# Changes to a minibinder against an ASCH domain-containing protein

The target was an ASCH domain-containing protein from Elusimicrobiaceae.

Target sequence: MNKLHLPLTYHWFDEIESGRKTCEYRRFTEGWSKRLSRLKKSDLVVFHRGYSSRTITRRIVNIRLVDGWNLPNEVYQFFGRPNESRFFEITFE

Starting binder sequence: QSPYEFLFEFVEEGEREEAKRKVKERIIAKLREKGYTDPRKAPIDVQVEAFIQAVKEELGKYDPEMAKINTPPEDARPVFNSFAEEVLFQ

Predicted starting complex, target first:
Amino acid sequence: MNKLHLPLTYHWFDEIESGRKTCEYRRFTEGWSKRLSRLKKSDLVVFHRGYSSRTITRRIVNIRLVDGWNLPNEVYQFFGRPNESRFFEITFE
Amino acid sequence: QSPYEFLFEFVEEGEREEAKRKVKERIIAKLREKGYTDPRKAPIDVQVEAFIQAVKEELGKYDPEMAKINTPPEDARPVFNSFAEEVLFQ
């Protein structure tokens, strides 16, 4: 069983902790392709509240590529020029 | 594993020690710029803030989303303390 550690802004961490957010996004890059390639359904994501030891753990449901146009509005506003990129969508429960 | 180690997970295994050294060097430089030639003499919150900024700058090279993270020093302190014990002050 593999784990992925993701430090997040307080806002995104709190949205995941509350259950309001069930997906996390990263730009489709060679670096993220490599990091995500060893992960599969039922592996774990450990989210960190900023650079702190406060964590929550979720189980990966799916990882897929999505177009920047299809990002939720709040996520869209977080990234620079999302229309020009694809994104890994990491879905978790 | 030590509390700080998760910060370096994105760095390739063979590059991790160099990345830790670069974060250490950046902390020292930031504290020197503030007038602290001995990092231990800086107030703890100043040390932790230098660590937070060094992490953002150095590790943001590997994951740009890390550069967007703002953490109050009190929340980062346990992570900083482990890095300080094992890397900064060695």
């Amino acid at each position: 069983m593999n784990k992925l550690h993701l430090p997040l802004t307080y806002h995104w961490f709190d949205e995941i902790e509350s259950g309001r957010k069930t997906c996390e996004y990263r730009r489709f890059t060679e670096g993220w392709s490599k990091r995500l390639s060893r992960l599969k359904k039922s592996d774990l994501v450990v989210f960190h509240r900023g650079y702190s030891s406060r964590t929550i753990t979720r189980r990966i449901v799916n990882i897929r590529l999505v177009d920047g146009w299809n990002l939720p509005n709040e996520v869209y506003q977080f990234f620079g020029r999302p229309n020009e990129s694809r994104f890994f969508e990491i879905t978790f429960e | 594993q030590s509390p700080y180690e998760f910060l370096f997970e994105f760095v390739e295994e063979g590059e991790r020690e160099e990345a830790k050294r670069k974060v250490k060097e950046r902390i020292i430089a930031k504290l020197r710029e503030k007038g602290y030639t001995d990092p231990r003499k800086a107030p703890i919150d100043v040390q932790v803030e230098a660590f937070i900024q060094a992490v953002k700058e150095e590790l943001g090279k590997y994951d740009p989303e890390m550069a967007k993270i703002n953490t109050p020093p009190e929340d980062a302190r346990p992570v900083f303390n482990s890095f300080a014990e094992e890397v900064l002050f060695q």

Nothing was measured in the lab: the structures and the effect of each change were all computational predictions.

## 1. A76F

A76F, in helix 5, came out far behind in the prediction against the template (the best design so far, here the starting binder). The alanine had only grazed target Y51. Phenylalanine packed against that ring, but binder I52 lost its own contact with it, and binder I69 came away from target T9. The larger side chain probably crowded a tyrosine already surrounded by binder residues.

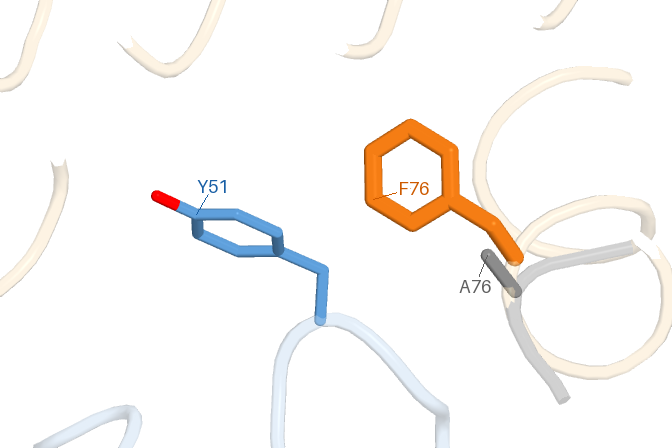
A76F beside target Y51, with the old side chain in gray, the new one in orange and the target residue in blue. In every panel, a dashed line is a polar contact in that particular model; only those that persist from model to model count as bonds in the text.

## 2. Y62P

The predicted effect of Y62P, in helix 3, was strongly negative. The tyrosine had made only marginal contact with target R35, and the mutant could not be placed reliably on the target. Since proline lacks a backbone NH and tends to break helices, damage to the binder's fold seemed a likelier cause than the loss of so small a contact.

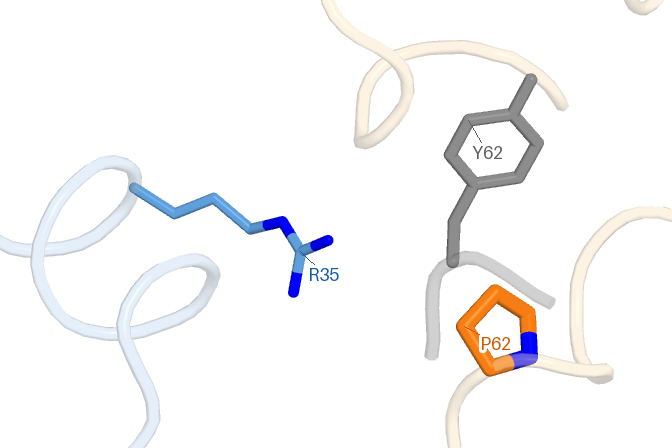
Y62P near target R35, with the mutant overlaid on the template's pose.

## 3. L7A and K68M

Together, L7A in helix 1 and K68M in helix 4 were predicted to be neutral, so the template stayed. Alanine gave up the leucine's packing against target Y51. Methionine still lay against target F78 but could not make the lysine's hydrogen bond to its backbone. Binder I52 and K56 also left target Y51, and binder I69 left target T9. These contacts appeared dispensable, unless one change offset the other.

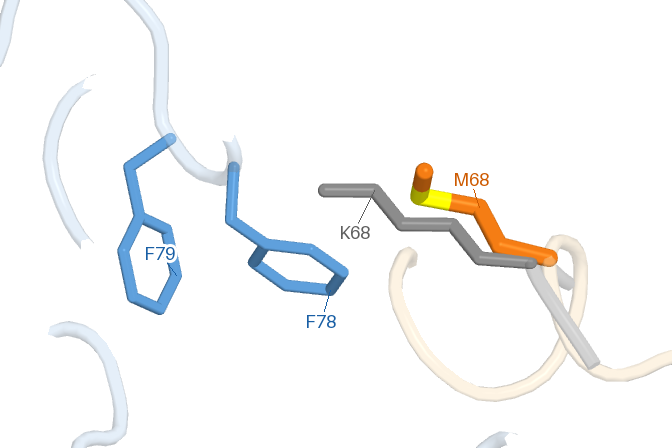
K68M next to target F78 and F79.

## 4. T71L

The mutant carrying T71L, in the loop after helix 4, was expected to be a much weaker binder. Threonine had both packed against target Y51 and hydrogen-bonded to its backbone, whereas leucine kept only the packing. The binder shifted: its N70 reached target Y10, but its F6 left target P7 and H48, and its F10 left target R35. This suggested that the small, hydrogen-bonding threonine helped hold the whole interface in register.

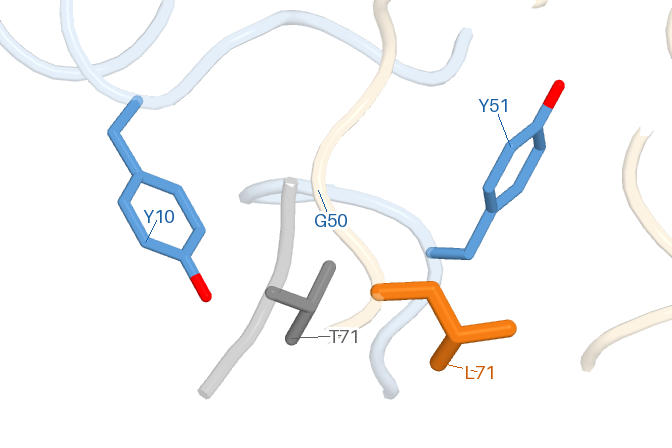
T71L with target Y10, G50 and Y51.

## 5. A76M

A76M, in helix 5, was predicted to be deleterious. Like phenylalanine, methionine turned a glancing contact with target Y51 into real packing, and binder I52 again lost touch with that ring. The penalty was smaller than for A76F, perhaps because a flexible chain adapts to a tight space better than a rigid ring does.

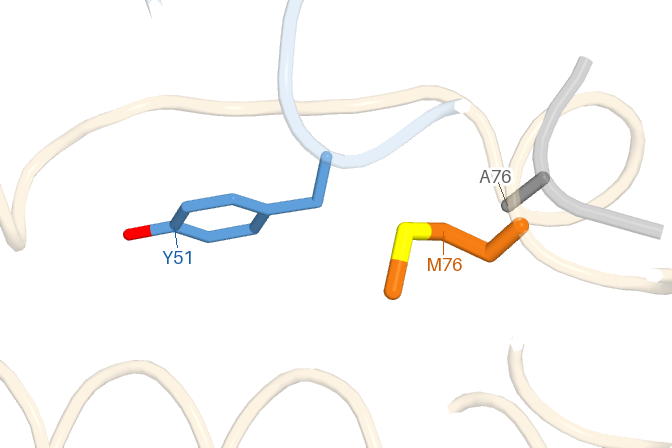
A76M beside target Y51.

## 6. F6H and D75I

Combining F6H in helix 1 with D75I in helix 5 was expected to reduce affinity sharply. In the template, binder F6 had nestled among target H5, P7, H48 and Y51, while binder D75 hydrogen-bonded to target Y10. The mutant had no trustworthy binding pose. Histidine is more polar than phenylalanine, and an isoleucine side chain cannot hydrogen-bond, so either change or both could have been responsible.

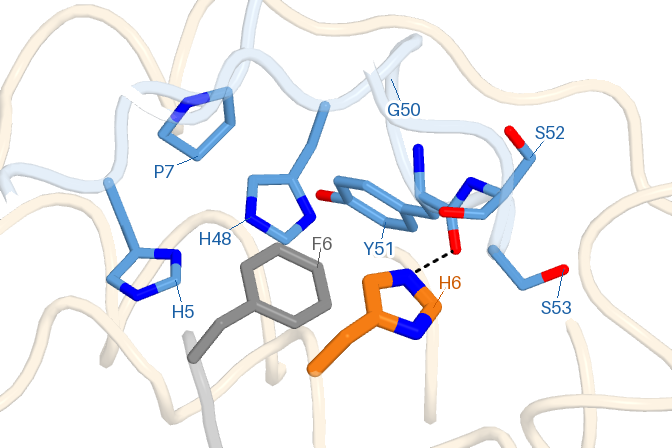
F6H among target residues including H5, P7, H48 and Y51.

## 7. E9K and K68I

With E9K in helix 1 and K68I in helix 4, the mutant came out about level in the prediction and was not kept. The new lysine stayed against target H5 and the isoleucine against target F78, but the hydrogen bonds to both backbones disappeared. Isoleucine also reached target T9, while binder F6 lost target H5 and binder F10 lost target L6 and P7. As in mutant 3, the hydrogen bond from position 68 looked optional.

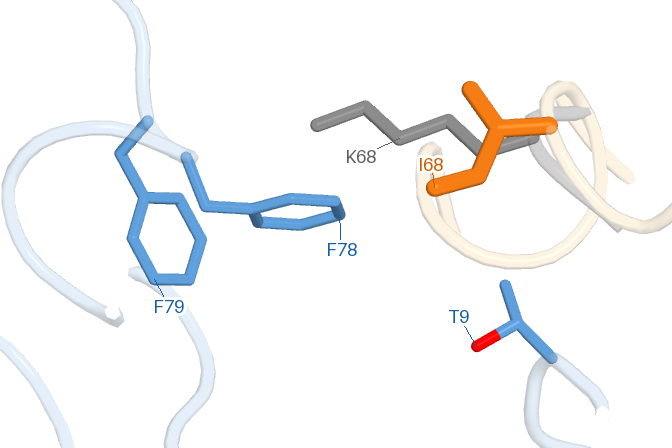
K68I with target T9, F78 and F79.

## 8. E65V

E65V, in helix 4, had a large negative predicted effect. The glutamate had lain against target R26, F78 and F79, and with valine the binder's placement became uncertain. A short, branched side chain may have lacked the necessary reach or suited the helix poorly. Removing a negative charge near the target's arginine could also have mattered.

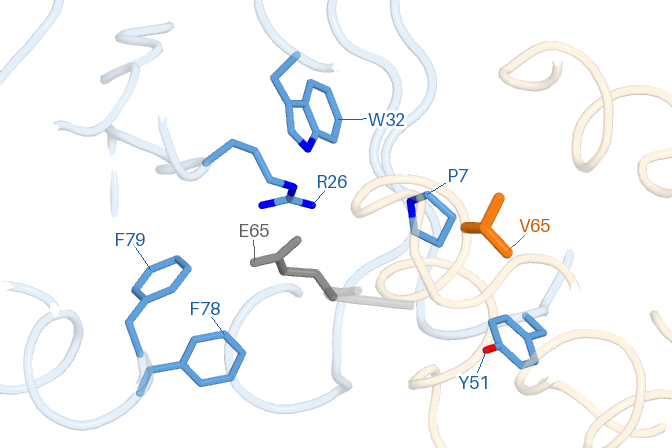
E65V overlaid on the template's pose, near target residues including R26, W32, F78 and F79.

## 9. L7I and F10Q

L7I and F10Q, both in helix 1, were jointly predicted to be beneficial, and this mutant became the template. Isoleucine packed against target Y51 as leucine had. Binder F10 had rested on target L6, P7, W32 and R35; glutamine kept the P7 contact and formed hydrogen bonds to target R35 and the backbone of target H5.

Those bonds may have suited this partly polar patch well enough to outweigh the losses, which included binder I52 and K56 leaving target Y51 and binder D63 leaving target W32. Neither change was tested alone, so the credit belonged to the pair.

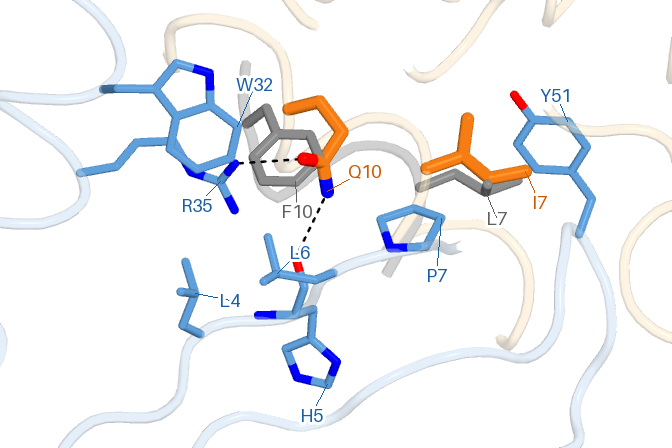
F10Q and L7I with target residues including H5, P7, W32, R35 and Y51.

## 10. E12G

E12G, in the loop after helix 1, was expected to enhance affinity and joined L7I and F10Q in the template. The glutamate had formed a salt bridge with target K34, while glycine made no lasting contact. Binder L59 gained packing against target Y51 as binder M66 lost it, and binder E9 stopped packing against target H5. These contacts did not readily explain the gain. Exposed salt bridges often contribute little, and glycine may have let the loop relax.

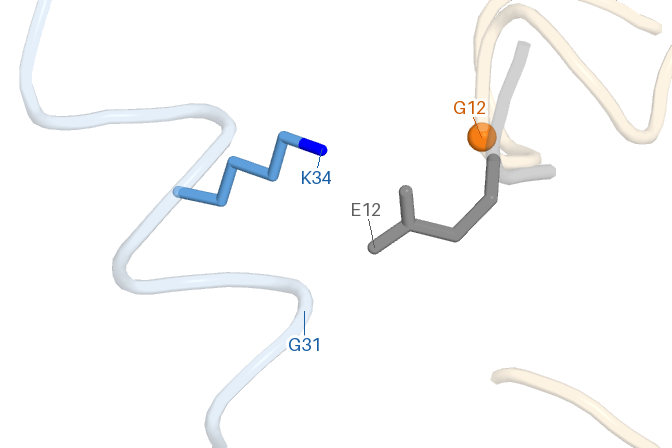
E12G near target G31 and K34.

## 11. I69M

Against the updated template, I69M in the loop after helix 4 came out far behind in the prediction. Methionine kept the isoleucine's contacts with target P7, L8, G50 and Y51 and added T9. Elsewhere, binder E9 met target H5, binder K56 met target Y51, and binder D63 formed a salt bridge with target R26. However, binder L59, E65 and V79 lost target Y51, F79 and S53, respectively. The longer chain may have disturbed a fit that depended on isoleucine's compact shape.

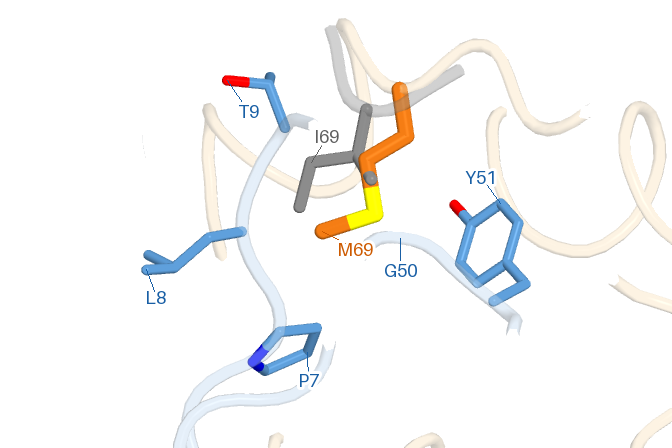
I69M among target P7, L8, T9, G50 and Y51.

## 12. I69Y

At the same loop position, I69Y was predicted to be highly deleterious. Tyrosine hydrogen-bonded to the backbone of target P7 and exchanged target G50 for T9 among its packing partners. Binder E9 and M66 regained packing on target H5 and Y51, respectively, but binder Q10 lost its hydrogen bonds and binder L59 left target Y51. As with methionine, extra length here seemed to cost contacts elsewhere.

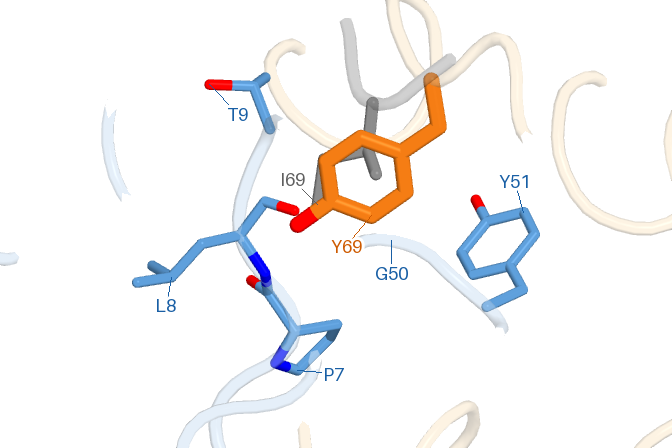
I69Y with target P7, L8, T9, G50 and Y51.

## 13. E65L and V79S

The predicted effect of pairing E65L in helix 4 with V79S in helix 5 was severely negative. The glutamate had packed against target F78 and F79, and the valine against target S52 and S53, but no dependable pose emerged for the mutant. Alongside E65V, this hinted that an aliphatic side chain could not stand in for glutamate, although V79S may have contributed.

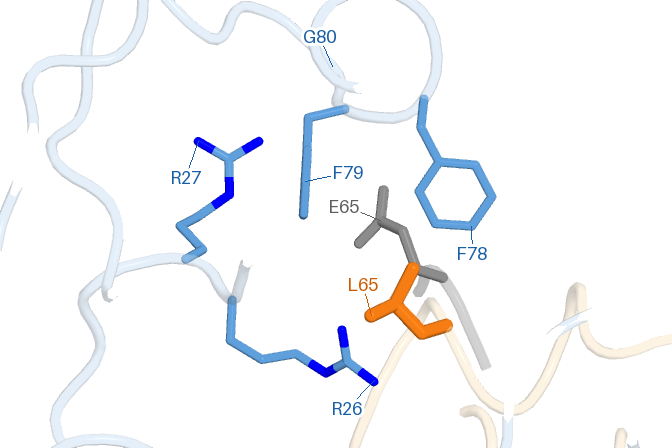
E65L near target R26, R27, F78, F79 and G80.

## 14. D63V

D63V, in the loop between helices 3 and 4, was expected to give a weaker binder. Aspartate had only brushed target R26 and W32, whereas valine packed against the tryptophan. At target Y51, packing from binder M66 replaced that from binder L59. The contacts offered no clear cause, though aspartate may have better suited the turn or the nearby positive charge.

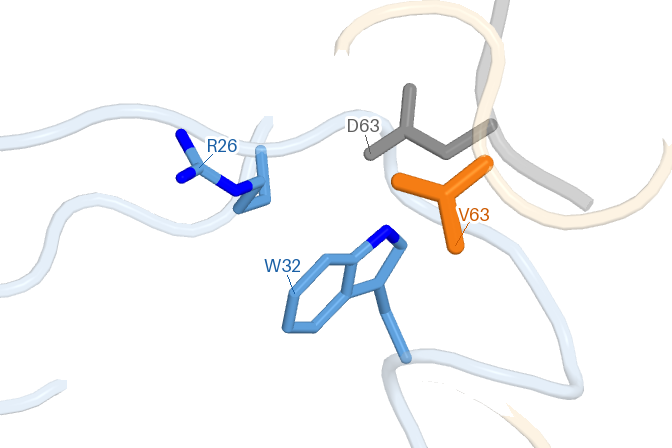
D63V beside target R26 and W32.

## 15. D75M and A76I

Two neighbouring changes in helix 5, D75M and A76I, left the mutant far behind in the prediction. Methionine rested against target R54 in place of the aspartate's hydrogen bond to target Y10, and isoleucine pressed on target Y51, which alanine had hardly reached. Binder N70 gained a hydrogen bond to the backbone of target Y10. The result fitted the earlier penalties for bulk at position 76, but the cost of losing the aspartate could not be separated out.

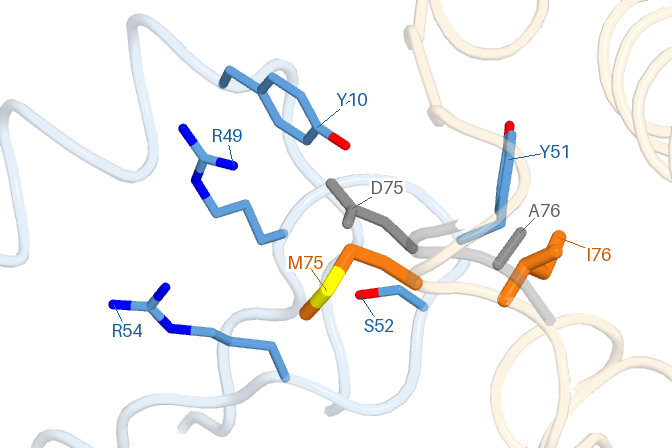
D75M and A76I with target Y10, R49, Y51, S52 and R54.

## 16. K56A

K56A, in helix 3, was predicted to be neutral and was not carried forward. Lysine and alanine alike only skimmed target Y51, while binder V79 traded target S53 for Y51. The lysine apparently contributed little in this template.

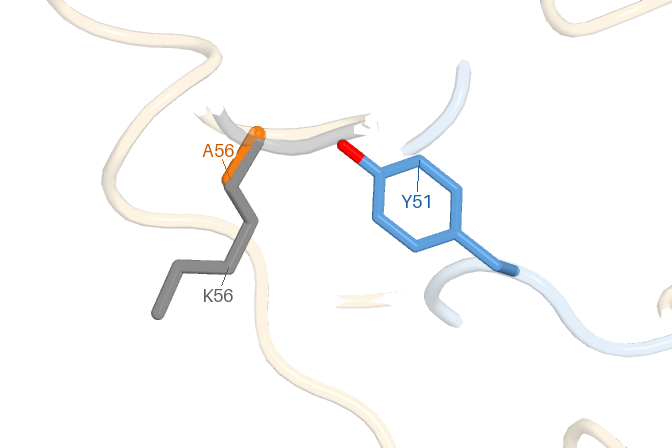
K56A near target Y51.

## 17. F6N

F6N, in helix 1, was expected to reduce affinity greatly. Asparagine stayed against target H5 and H48 but lost the phenylalanine's contacts with target P7 and Y51. Binder L59 also left that tyrosine, although binder M66 packed against it again and binder E9 returned to target H5. A small amide probably could not replace the broad nonpolar face of the ring.

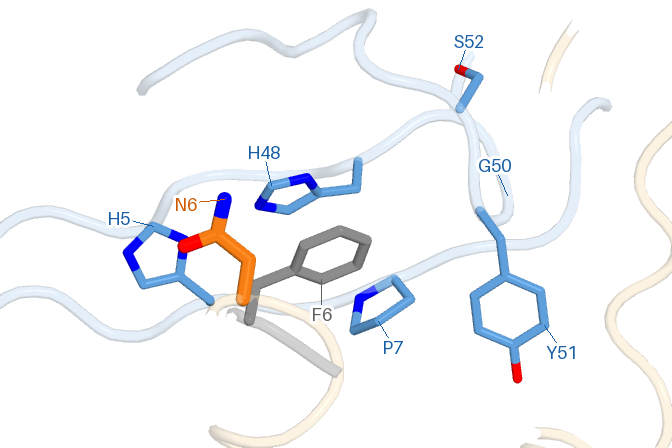
F6N among target residues including H5, P7, H48 and Y51.

## The final design

The best design was mutant 10, which carried L7I, F10Q and E12G. It came out far ahead of the starting binder in the prediction, with a confidently modelled interface.

Final binder sequence: QSPYEFIFEQVGEGEREEAKRKVKERIIAKLREKGYTDPRKAPIDVQVEAFIQAVKEELGKYDPEMAKINTPPEDARPVFNSFAEEVLFQ

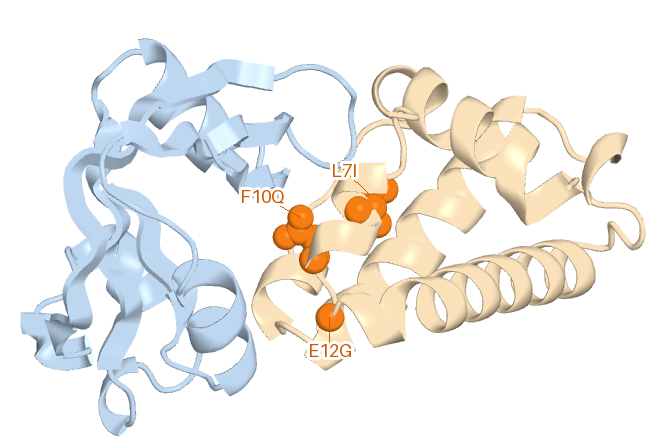
The whole final complex, with the target in pale blue, the binder in pale orange and the side chains that differ from the start as orange spheres.

## What this target wants from a binder

The predictions favored a binder that enclosed target Y51 without crowding it. Binder F6, I7, V55, L59, I69 and T71 packed around that tyrosine, and the backbone of binder M66 hydrogen-bonded to it. The clearest preferences among these were a phenylalanine ring at position 6, a compact isoleucine at 69, and a threonine at 71 able to bond to the target's backbone. Position 76 did best as a small alanine.

Polar binder residues were favored around this core: E65 against target F78 and F79, D63 in its loop, and Q10, introduced together with I7, bonding to target H5 and R35. Glycine was preferred to glutamate at position 12. Binder D75 at target Y10 and binder V79 at target S52 and S53 looked worth keeping, although they were changed only in pairs. Binder position 56 tolerated alanine, and positions 7, 9 and 68 appeared tolerant in paired changes.

The changes to avoid, according to the predictions, were longer side chains at 69 or 76, leucine at 71, a small polar residue at 6, proline at 62, and aliphatic replacements for the acids at 63 and 65. An added contact at the changed residue was a poor guide by itself, since several mutants gained one while losing others and fell behind.